Fitting a helical minibinder to a Kitasatospora SCP2 domain-containing protein

The starting design is a 63-residue minibinder that lays two helices against its target, an SCP2 domain-containing protein from Kitasatospora. Every structure and change in binding described here is computed, not measured.

Target sequence, possibly one domain of the protein: MAIGFSFSRRADQGTPSGFDLGDMEISGAGGSASSAGRQPDQGMMIFLSVALLLDQIRQLLSAGRGSVAYCGVDSSFQVRFTVRKGEITAAESGREIEKLPVQDFITALLAATDDFADRELDKLPESDPARADLLLSLADFRKLA

Starting design: MKEERREEILEKIEIIIHKLNILKELIENQNLSKRKIAVLEEYLKYYIDELEELIKEYKEVSE

This is the structural model for those sequences.
């Protein structure tokens, strides 16, 4: 069983910026949740959104049980993550996307975020706060791996 | 041409103001760490500078 994360910055936004809109897709055996192609549009401030996702998941996993309703920044995109007995479940509007061991979830989220950061952070101006924000959240999250 | 450019700049200004309000709401309504709040304050400072540059550009186009 595996969960997939895809993070992307939308094209055609001019000079790359920490405020740029992007999309998030979370996929698994039960289907997928995607911010793209929705009415109303669920595009989000993608750099802030990914960093907050890492932070909220880290806090949830540190607690070891409970639930968080993750919402993309400036978006109605929402996925609920629930942790119980070493497993995490991702669901959109009550529909289960995937349920898997916490360690497999950490590995997947970290890999997808590393890939996104590798593709996009160097495009931002050196002084853009999105660089430090995402890198700090990644550093903290990596401690779970 | 001149009027189209002014409208384009005003639209960018509105977008930045909206994003700054989102950051403010995030700081106010989320139980965030001191480190995260400091990062969001850096976002605010950086994009306020961007807003100042747009205002300067608007004035230049409007002369």
């Amino acid at each position: 069983m595996a969960i997939g994360f895809s993070f992307s910055r939308r094209a055609d936004q001019g000079t790359p910026s920490g405020f740029d809109l992007g999309d998030m897709e979370i996929s698994g055996a039960g289907g997928s949740a995607s911010s793209a192609g929705r009415q109303p549009d669920q595009g989000m401030m993608i750099f802030l959104s990914v960093a907050l996702l890492l932070d909220q998941i880290r806090q949830l996993l540190s607690a070891g049980r409970g639930s968080v309703a993750y919402c993309g920044v400036d978006s109605s995109f929402q996925v609920r993550f629930t942790v119980r007995k070493g497993e995490i479940t991702a669901a959109e509007s009550g529909r289960e996307i995937e349920k898997l061991p916490v360690q497999d979830f950490i590995t997947a989220l970290l890999a997808a975020t590393d890939d996104f950061a590798d593709r996009e952070l160097d495009k931002l101006p050196e002084s853009d706060p999105a660089r430090a924000d995402l890198l700090l959240s990644l550093a903290d999250f990596r401690k779970l791996a | 041409m001149k009027e189209e450019r002014r409208e384009e700049i005003l639209e960018k200004i509105e977008i930045i103001i909206h994003k700054l309000n989102i950051l403010k709401e995030l700081i106010e309504n989320q139980n965030l760490s001191k480190r995260k709040i400091a990062v969001l304050e850096e976002y605010l400072k950086y994009y306020i500078d961007e807003l100042e540059e747009l205002i300067k550009e608007y004035k230049e186009v409007s002369e």

On the binder's first helix, His18 hydrogen-bonds to target Asp74, while Lys19, Ile22 and Leu23 together cover target Phe19, Met45 and Leu48. On the second helix, Arg35 forms a salt bridge with target Asp140, as does Lys36 with target Asp55 and Asp133. The binder's Tyr43, Tyr46 and Tyr47 lie against the target's surface around Phe19 and Pro129. Below, residues belong to the binder unless identified as the target's.

Trial 1. What does Glu14→Arg do on the first helix?

Prediction: It outperforms the starting design in silico and is kept. Neither side chain makes lasting contact with the target, so contacts do not explain the gain. The charge reversal may suit a site rich in aspartates.

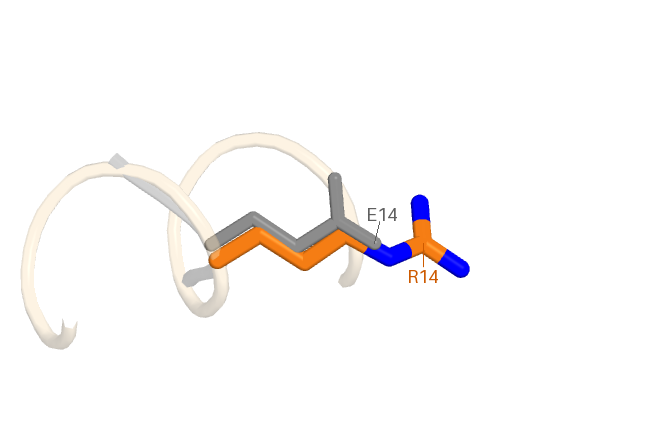
Glu14→Arg, with the old side chain gray and the new one orange; target residues, blue in close-ups, are too distant to appear. The close-ups each come from a single predicted structure, whose polar contacts are dashed; the discussion ignores those that don't recur across predictions.

Trial 2. How does Ile22→Leu + Glu42→Lys compare with the best design so far?

Prediction: The pair underperforms in silico and is dropped. Ile22 rests on target Met45 and Asp74, whereas leucine, branched differently, keeps only Asp74. Position 42 grazes target Pro129 either way. Elsewhere, Lys19 loses a hydrogen bond to the backbone of target Phe19. Poorer fit at position 22 is plausible, though the substitutions are not separated.

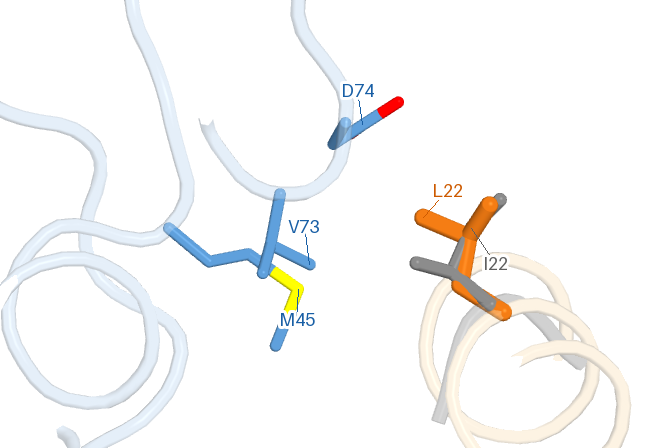
Ile22→Leu beside target Met45, Val73 and Asp74.

Trial 3. What follows from Leu26→Ala + Tyr43→Phe, one on each helix?

Prediction: The design underperforms severely in silico and is discarded. Leu26 only brushes target Leu52 and Val73, but Tyr43 nestles among target Phe19, Leu48, Pro129, Ala130 and Asp133 and hydrogen-bonds to the backbone of target Gly18. The substitutions remove nonpolar bulk and a hydroxyl. Either could matter, and the variant cannot be placed reliably enough to inspect its contacts.

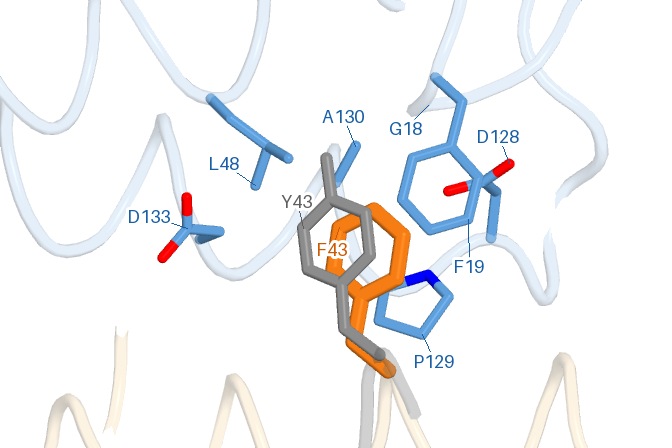
Tyr43→Phe among target Gly18, Phe19, Leu48, Pro129 and Asp133.

Trial 4. What happens with two new aromatic rings, Leu23→Phe + Asn31→Phe?

Prediction: They are predicted to destabilize the complex greatly, and neither is kept. Leu23 lies against target Phe19 and Leu48, and Asn31, in the connecting loop, skims target Gln59. Neither phenylalanine holds a contact. A ring may be too bulky at position 23, although the loop substitution could also contribute.

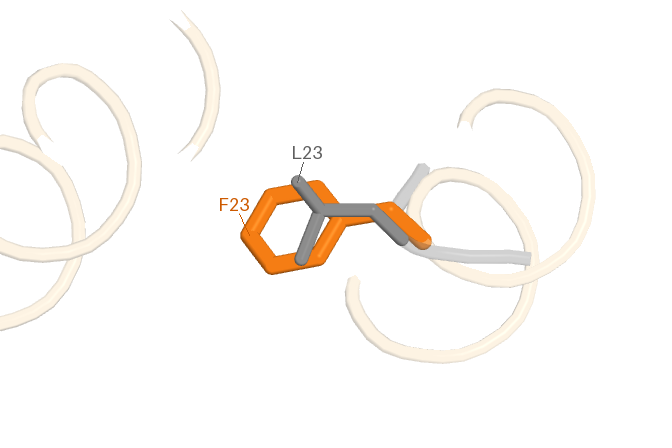
Leu23→Phe, with the old binder overlaid on the new pose and no target residue near enough to draw.

Trial 5. How does the second helix respond to Glu42→Asn + Tyr46→Lys?

Prediction: This variant underperforms by a wide margin in silico and is set aside. Position 42 remains peripheral. Tyr46 spreads across target Ser127, Asp128 and Pro129, while lysine scarcely reaches Asp128. A flexible charged chain seems a poor replacement for the flat ring, despite new contacts from Gln30 and Lys36.

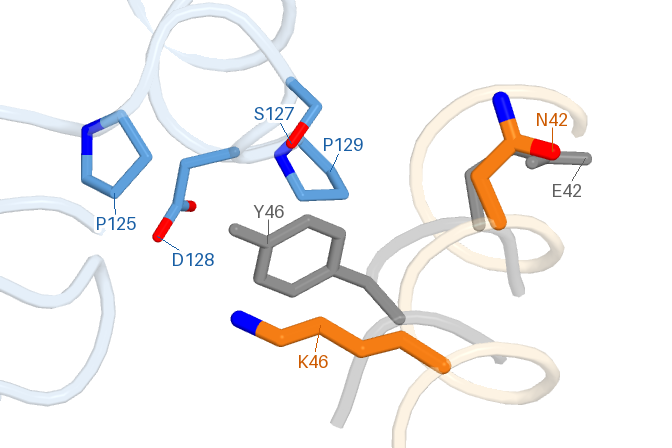
Glu42→Asn + Tyr46→Lys near target Pro125, Ser127, Asp128 and Pro129.

Trial 6. What comes of removing a charge with Lys19→Leu?

Prediction: Leucine is predicted to destabilize the complex, so lysine stays. Both pack against target Phe19 and Met45, but only lysine's side chain can donate a hydrogen bond to that phenylalanine's backbone. Losing this bond probably contributes.

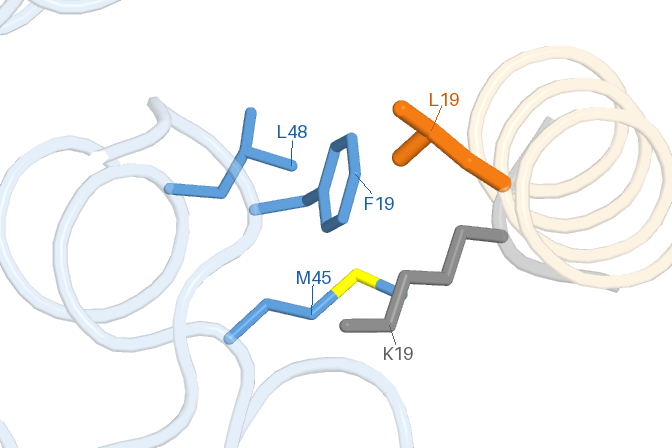
Lys19→Leu beside target Phe19, Met45 and Leu48.

Trial 7. What is the effect of Tyr47→Phe, which deletes a hydroxyl?

Prediction: It underperforms in silico and is not retained. The ring still meets target Phe19, but the hydrogen bonds to target Ser17, Asp128 and the Gly18 backbone disappear. Lys19 and Leu23 also lose contacts. The hydroxyl appears to help seat the binder by linking two target loops.

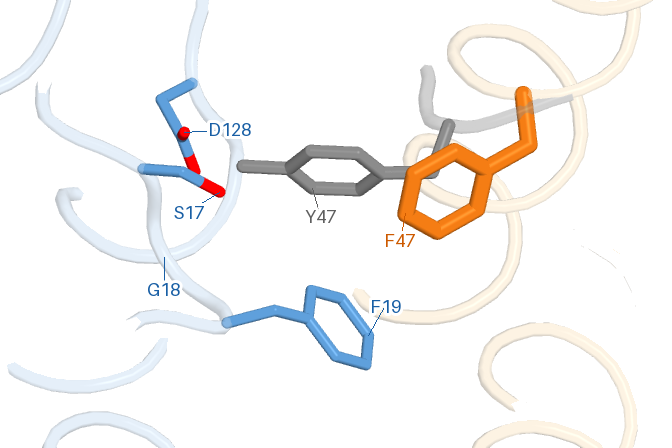
Tyr47→Phe with target Ser17, Gly18, Phe19 and Asp128.

Trial 8. And if that substitution comes paired, as Leu40→Gln + Tyr47→Phe?

Prediction: This design also underperforms the best design so far in silico and is dropped. Position 40 trades a faint touch on target Leu48 for one on target Asp133. Phe47 again lacks the tyrosine's hydrogen bonds, the likely common cause in both trials.

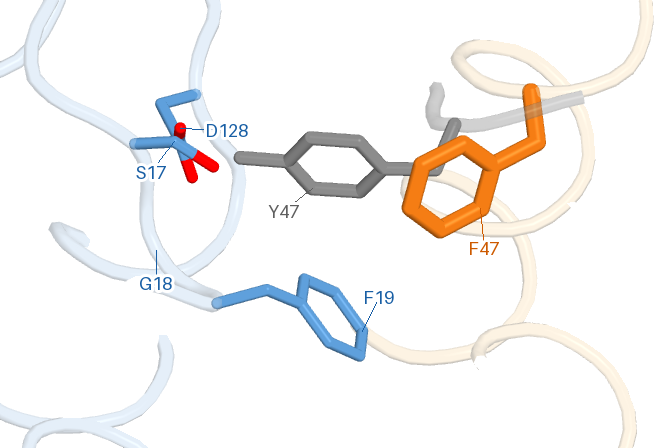
Tyr47→Phe in the paired variant, near target Ser17, Gly18, Phe19 and Asp128.

Trial 9. What does adding a charge through Leu20→Arg do?

Prediction: The substitution is predicted to destabilize the complex and is rejected. Leu20, on the first helix, leans on target Phe19, while arginine finds no steady partner. That aromatic ring seems to prefer a compact nonpolar neighbor here.

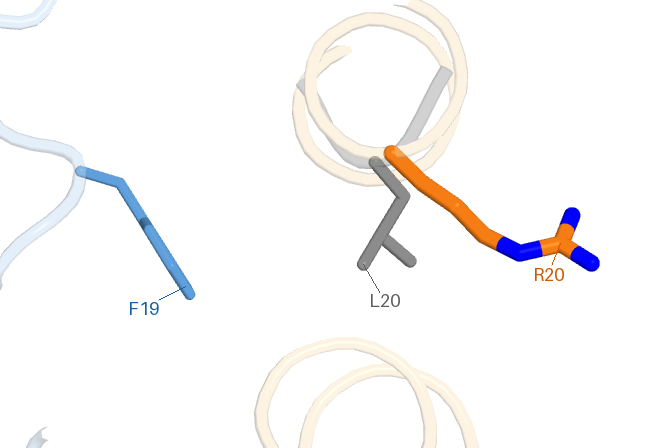
Leu20→Arg beside target Phe19.

Trial 10. How do the conservative substitutions Leu20→Ile + Lys36→Arg fare?

Prediction: Together they are predicted to stabilize the complex, and both are carried forward. Ile20 preserves the contact with target Phe19. Arg36 keeps the salt bridges to target Asp55 and Asp133, adding packing against target Leu52 and a hydrogen bond to target Ser137. Arginine's broad guanidinium group can serve several partners at once, which may explain the gain, but its effect is not isolated.

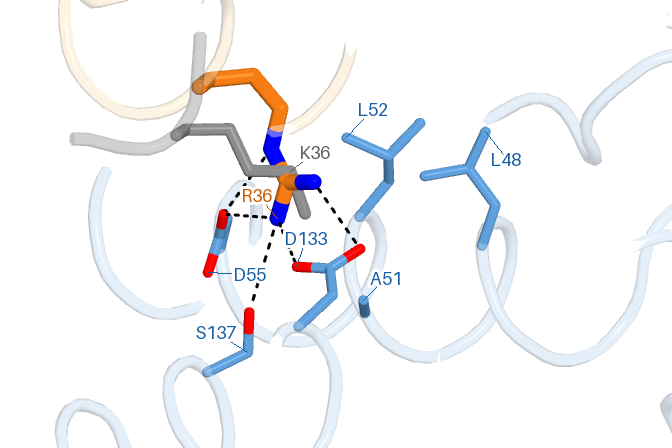
Lys36→Arg among target Leu52, Asp55, Asp133 and Ser137.

Trial 11. What if one side chain shrinks and another grows, in Ile22→Val + Tyr43→Trp?

Prediction: The pair outperforms the best design so far in silico, and both substitutions stay. Val22 meets target Met45 and Asp74, where Ile22 by now reaches only Asp74. Trp43 retains the tyrosine's packing and its recently acquired hydrogen bond to target Asp133, and recovers contacts with target Gly18 and Phe19 lost in trial 10. The larger ring plausibly fills the space better while still offering a donor, though valine may share the credit.

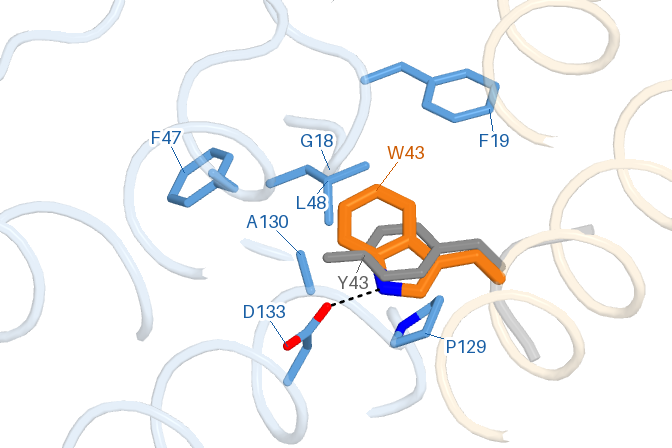
Tyr43→Trp among target Gly18, Phe19, Leu48, Pro129, Ala130 and Asp133.

Trial 12. What results from removing two acidic side chains, Glu42→Ser + Glu63→Ala?

Prediction: Performance in silico is about the same, and the pair is not adopted. Serine, like glutamate, only grazes target Pro129, and position 63, at the chain's end, has no lasting contact in either form.

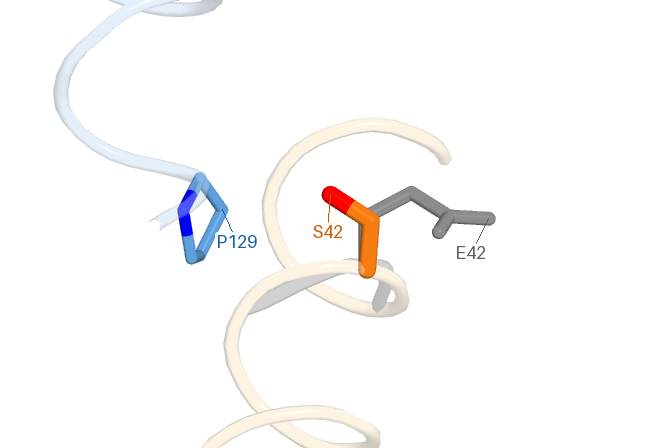
Glu42→Ser near target Pro129.

Trial 13. How does Arg35→Trp + Arg36→Tyr play out on the second helix?

Prediction: It underperforms in silico, so both arginines remain. Trp35 packs along target Leu136, Ser137 and Asp140, and Tyr36 meets target Ala51 and Asp55 and hydrogen-bonds to target Asp133. Position 35 no longer puts a positive charge near target Arg58, but both positions lose their salt bridges. Neutral rings apparently cannot make up for charge pairing on this acidic patch.

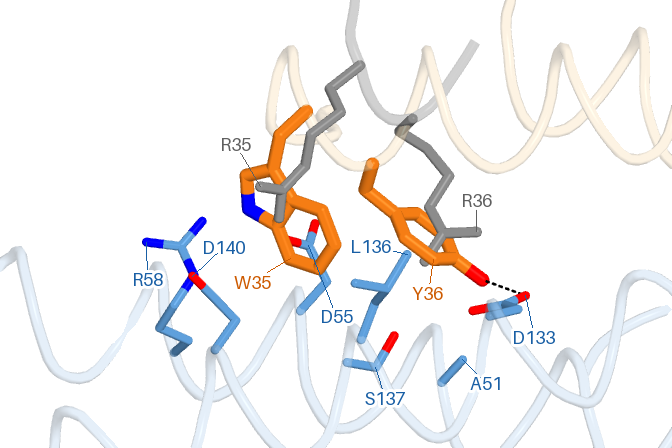
Arg35→Trp + Arg36→Tyr facing target Asp55, Arg58, Asp133, Leu136 and Asp140.

Trial 14. Where does Leu10→Glu + Val39→Ile leave the design?

Prediction: It is roughly level in silico with the best design so far, which stands. Position 10 has no steady target partner before or after, and isoleucine rests on target Asp133 just as valine does.

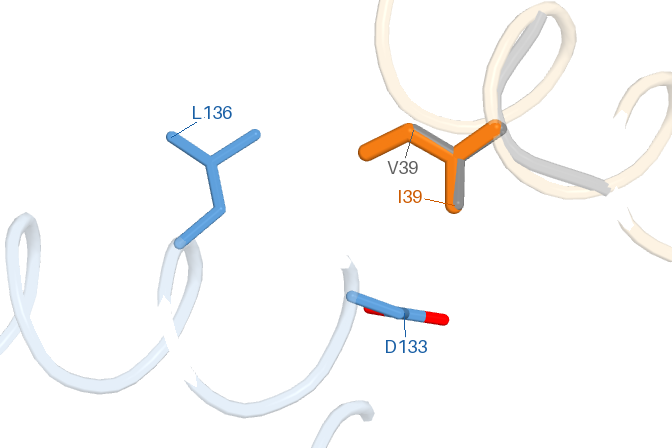
Val39→Ile beside target Asp133 and Leu136.

Trial 15. What if two residues a helical turn apart trade places, in Arg36→Val + Val39→Arg?

Prediction: The swap is predicted to destabilize the complex sharply and is discarded. Arg39 takes over the bonds to target Asp55, Asp133 and Ser137, while Val36 retains the contact with target Leu52. However, Ile20, Val22 and Arg35 lose their packing on target Phe19, Met45 and Leu136, respectively. Reaching the same partners from another position may pull the rest of the interface out of alignment.

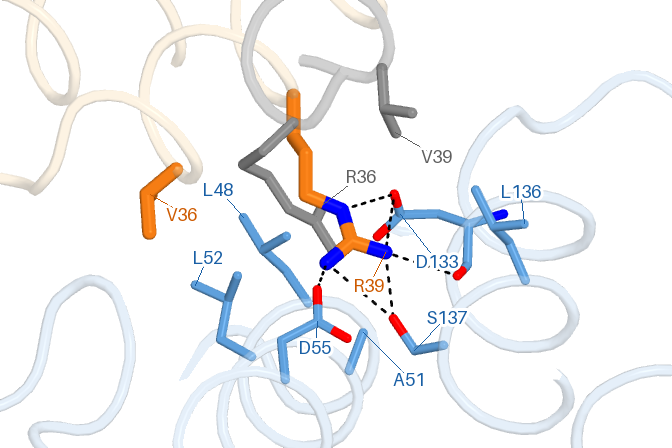
Arg36→Val + Val39→Arg among target Leu52, Asp55, Asp133 and Ser137.

Trial 16. What does Val39→Ile do alone?

Prediction: Computed binding is essentially unchanged, and valine stays. The extra carbon finds no partner beyond target Asp133. This also suggests that trial 14 does not conceal two opposing effects.

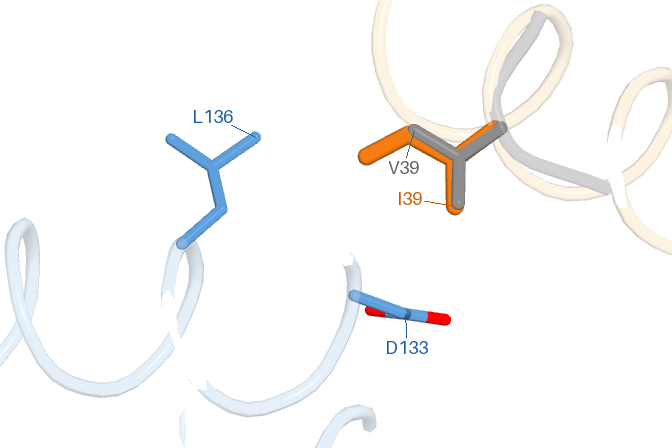
Val39→Ile alone, with target Asp133 and Leu136.

The best design overall comes from trial 11 and carries Glu14→Arg + Leu20→Ile + Ile22→Val + Lys36→Arg + Tyr43→Trp. It far outperforms the starting design in silico, and its interface is predicted with confidence.

Final design: MKEERREEILEKIRIIIHKINVLKELIENQNLSKRRIAVLEEWLKYYIDELEELIKEYKEVSE

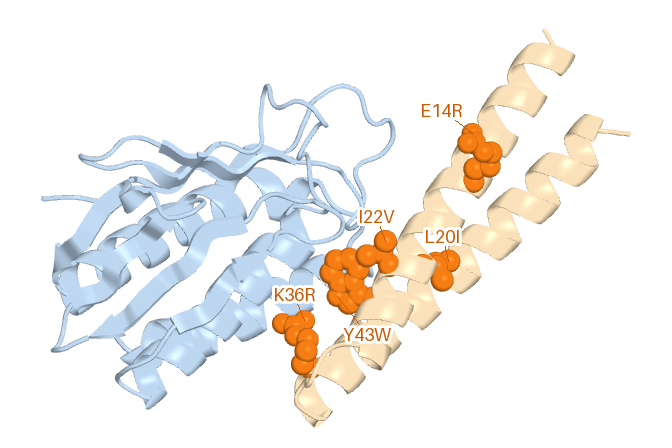
The final complex, with the target pale blue, the binder pale orange and side chains that differ from the start as orange spheres.

Against this target, the predictions favor aromatic residues on the binder's second helix: tryptophan at 43 for broad packing and a hydrogen bond, tyrosine at 46 over target Pro129, and tyrosine at 47 with its hydroxyl intact. They also favor arginines at 35 and 36, facing target Asp140, Asp55 and Asp133. On the first helix, they favor lysine at 19 and compact nonpolar side chains at 20, 22 and 23 around target Phe19 and Met45, plus arginine at 14 for reasons the contacts leave open.

Positions 10, 42 and 63 appear more tolerant, and 39 accepts valine or isoleucine. The predictions argue against removing the hydrogen-bonding groups at 19 or 47 and against arginine at 20. On the less direct evidence of paired substitutions, they also discourage leucine at 22, phenylalanine at 23 or 43, lysine at 46, aromatic rings at 35 and 36, and moving the arginine from 36 to 39.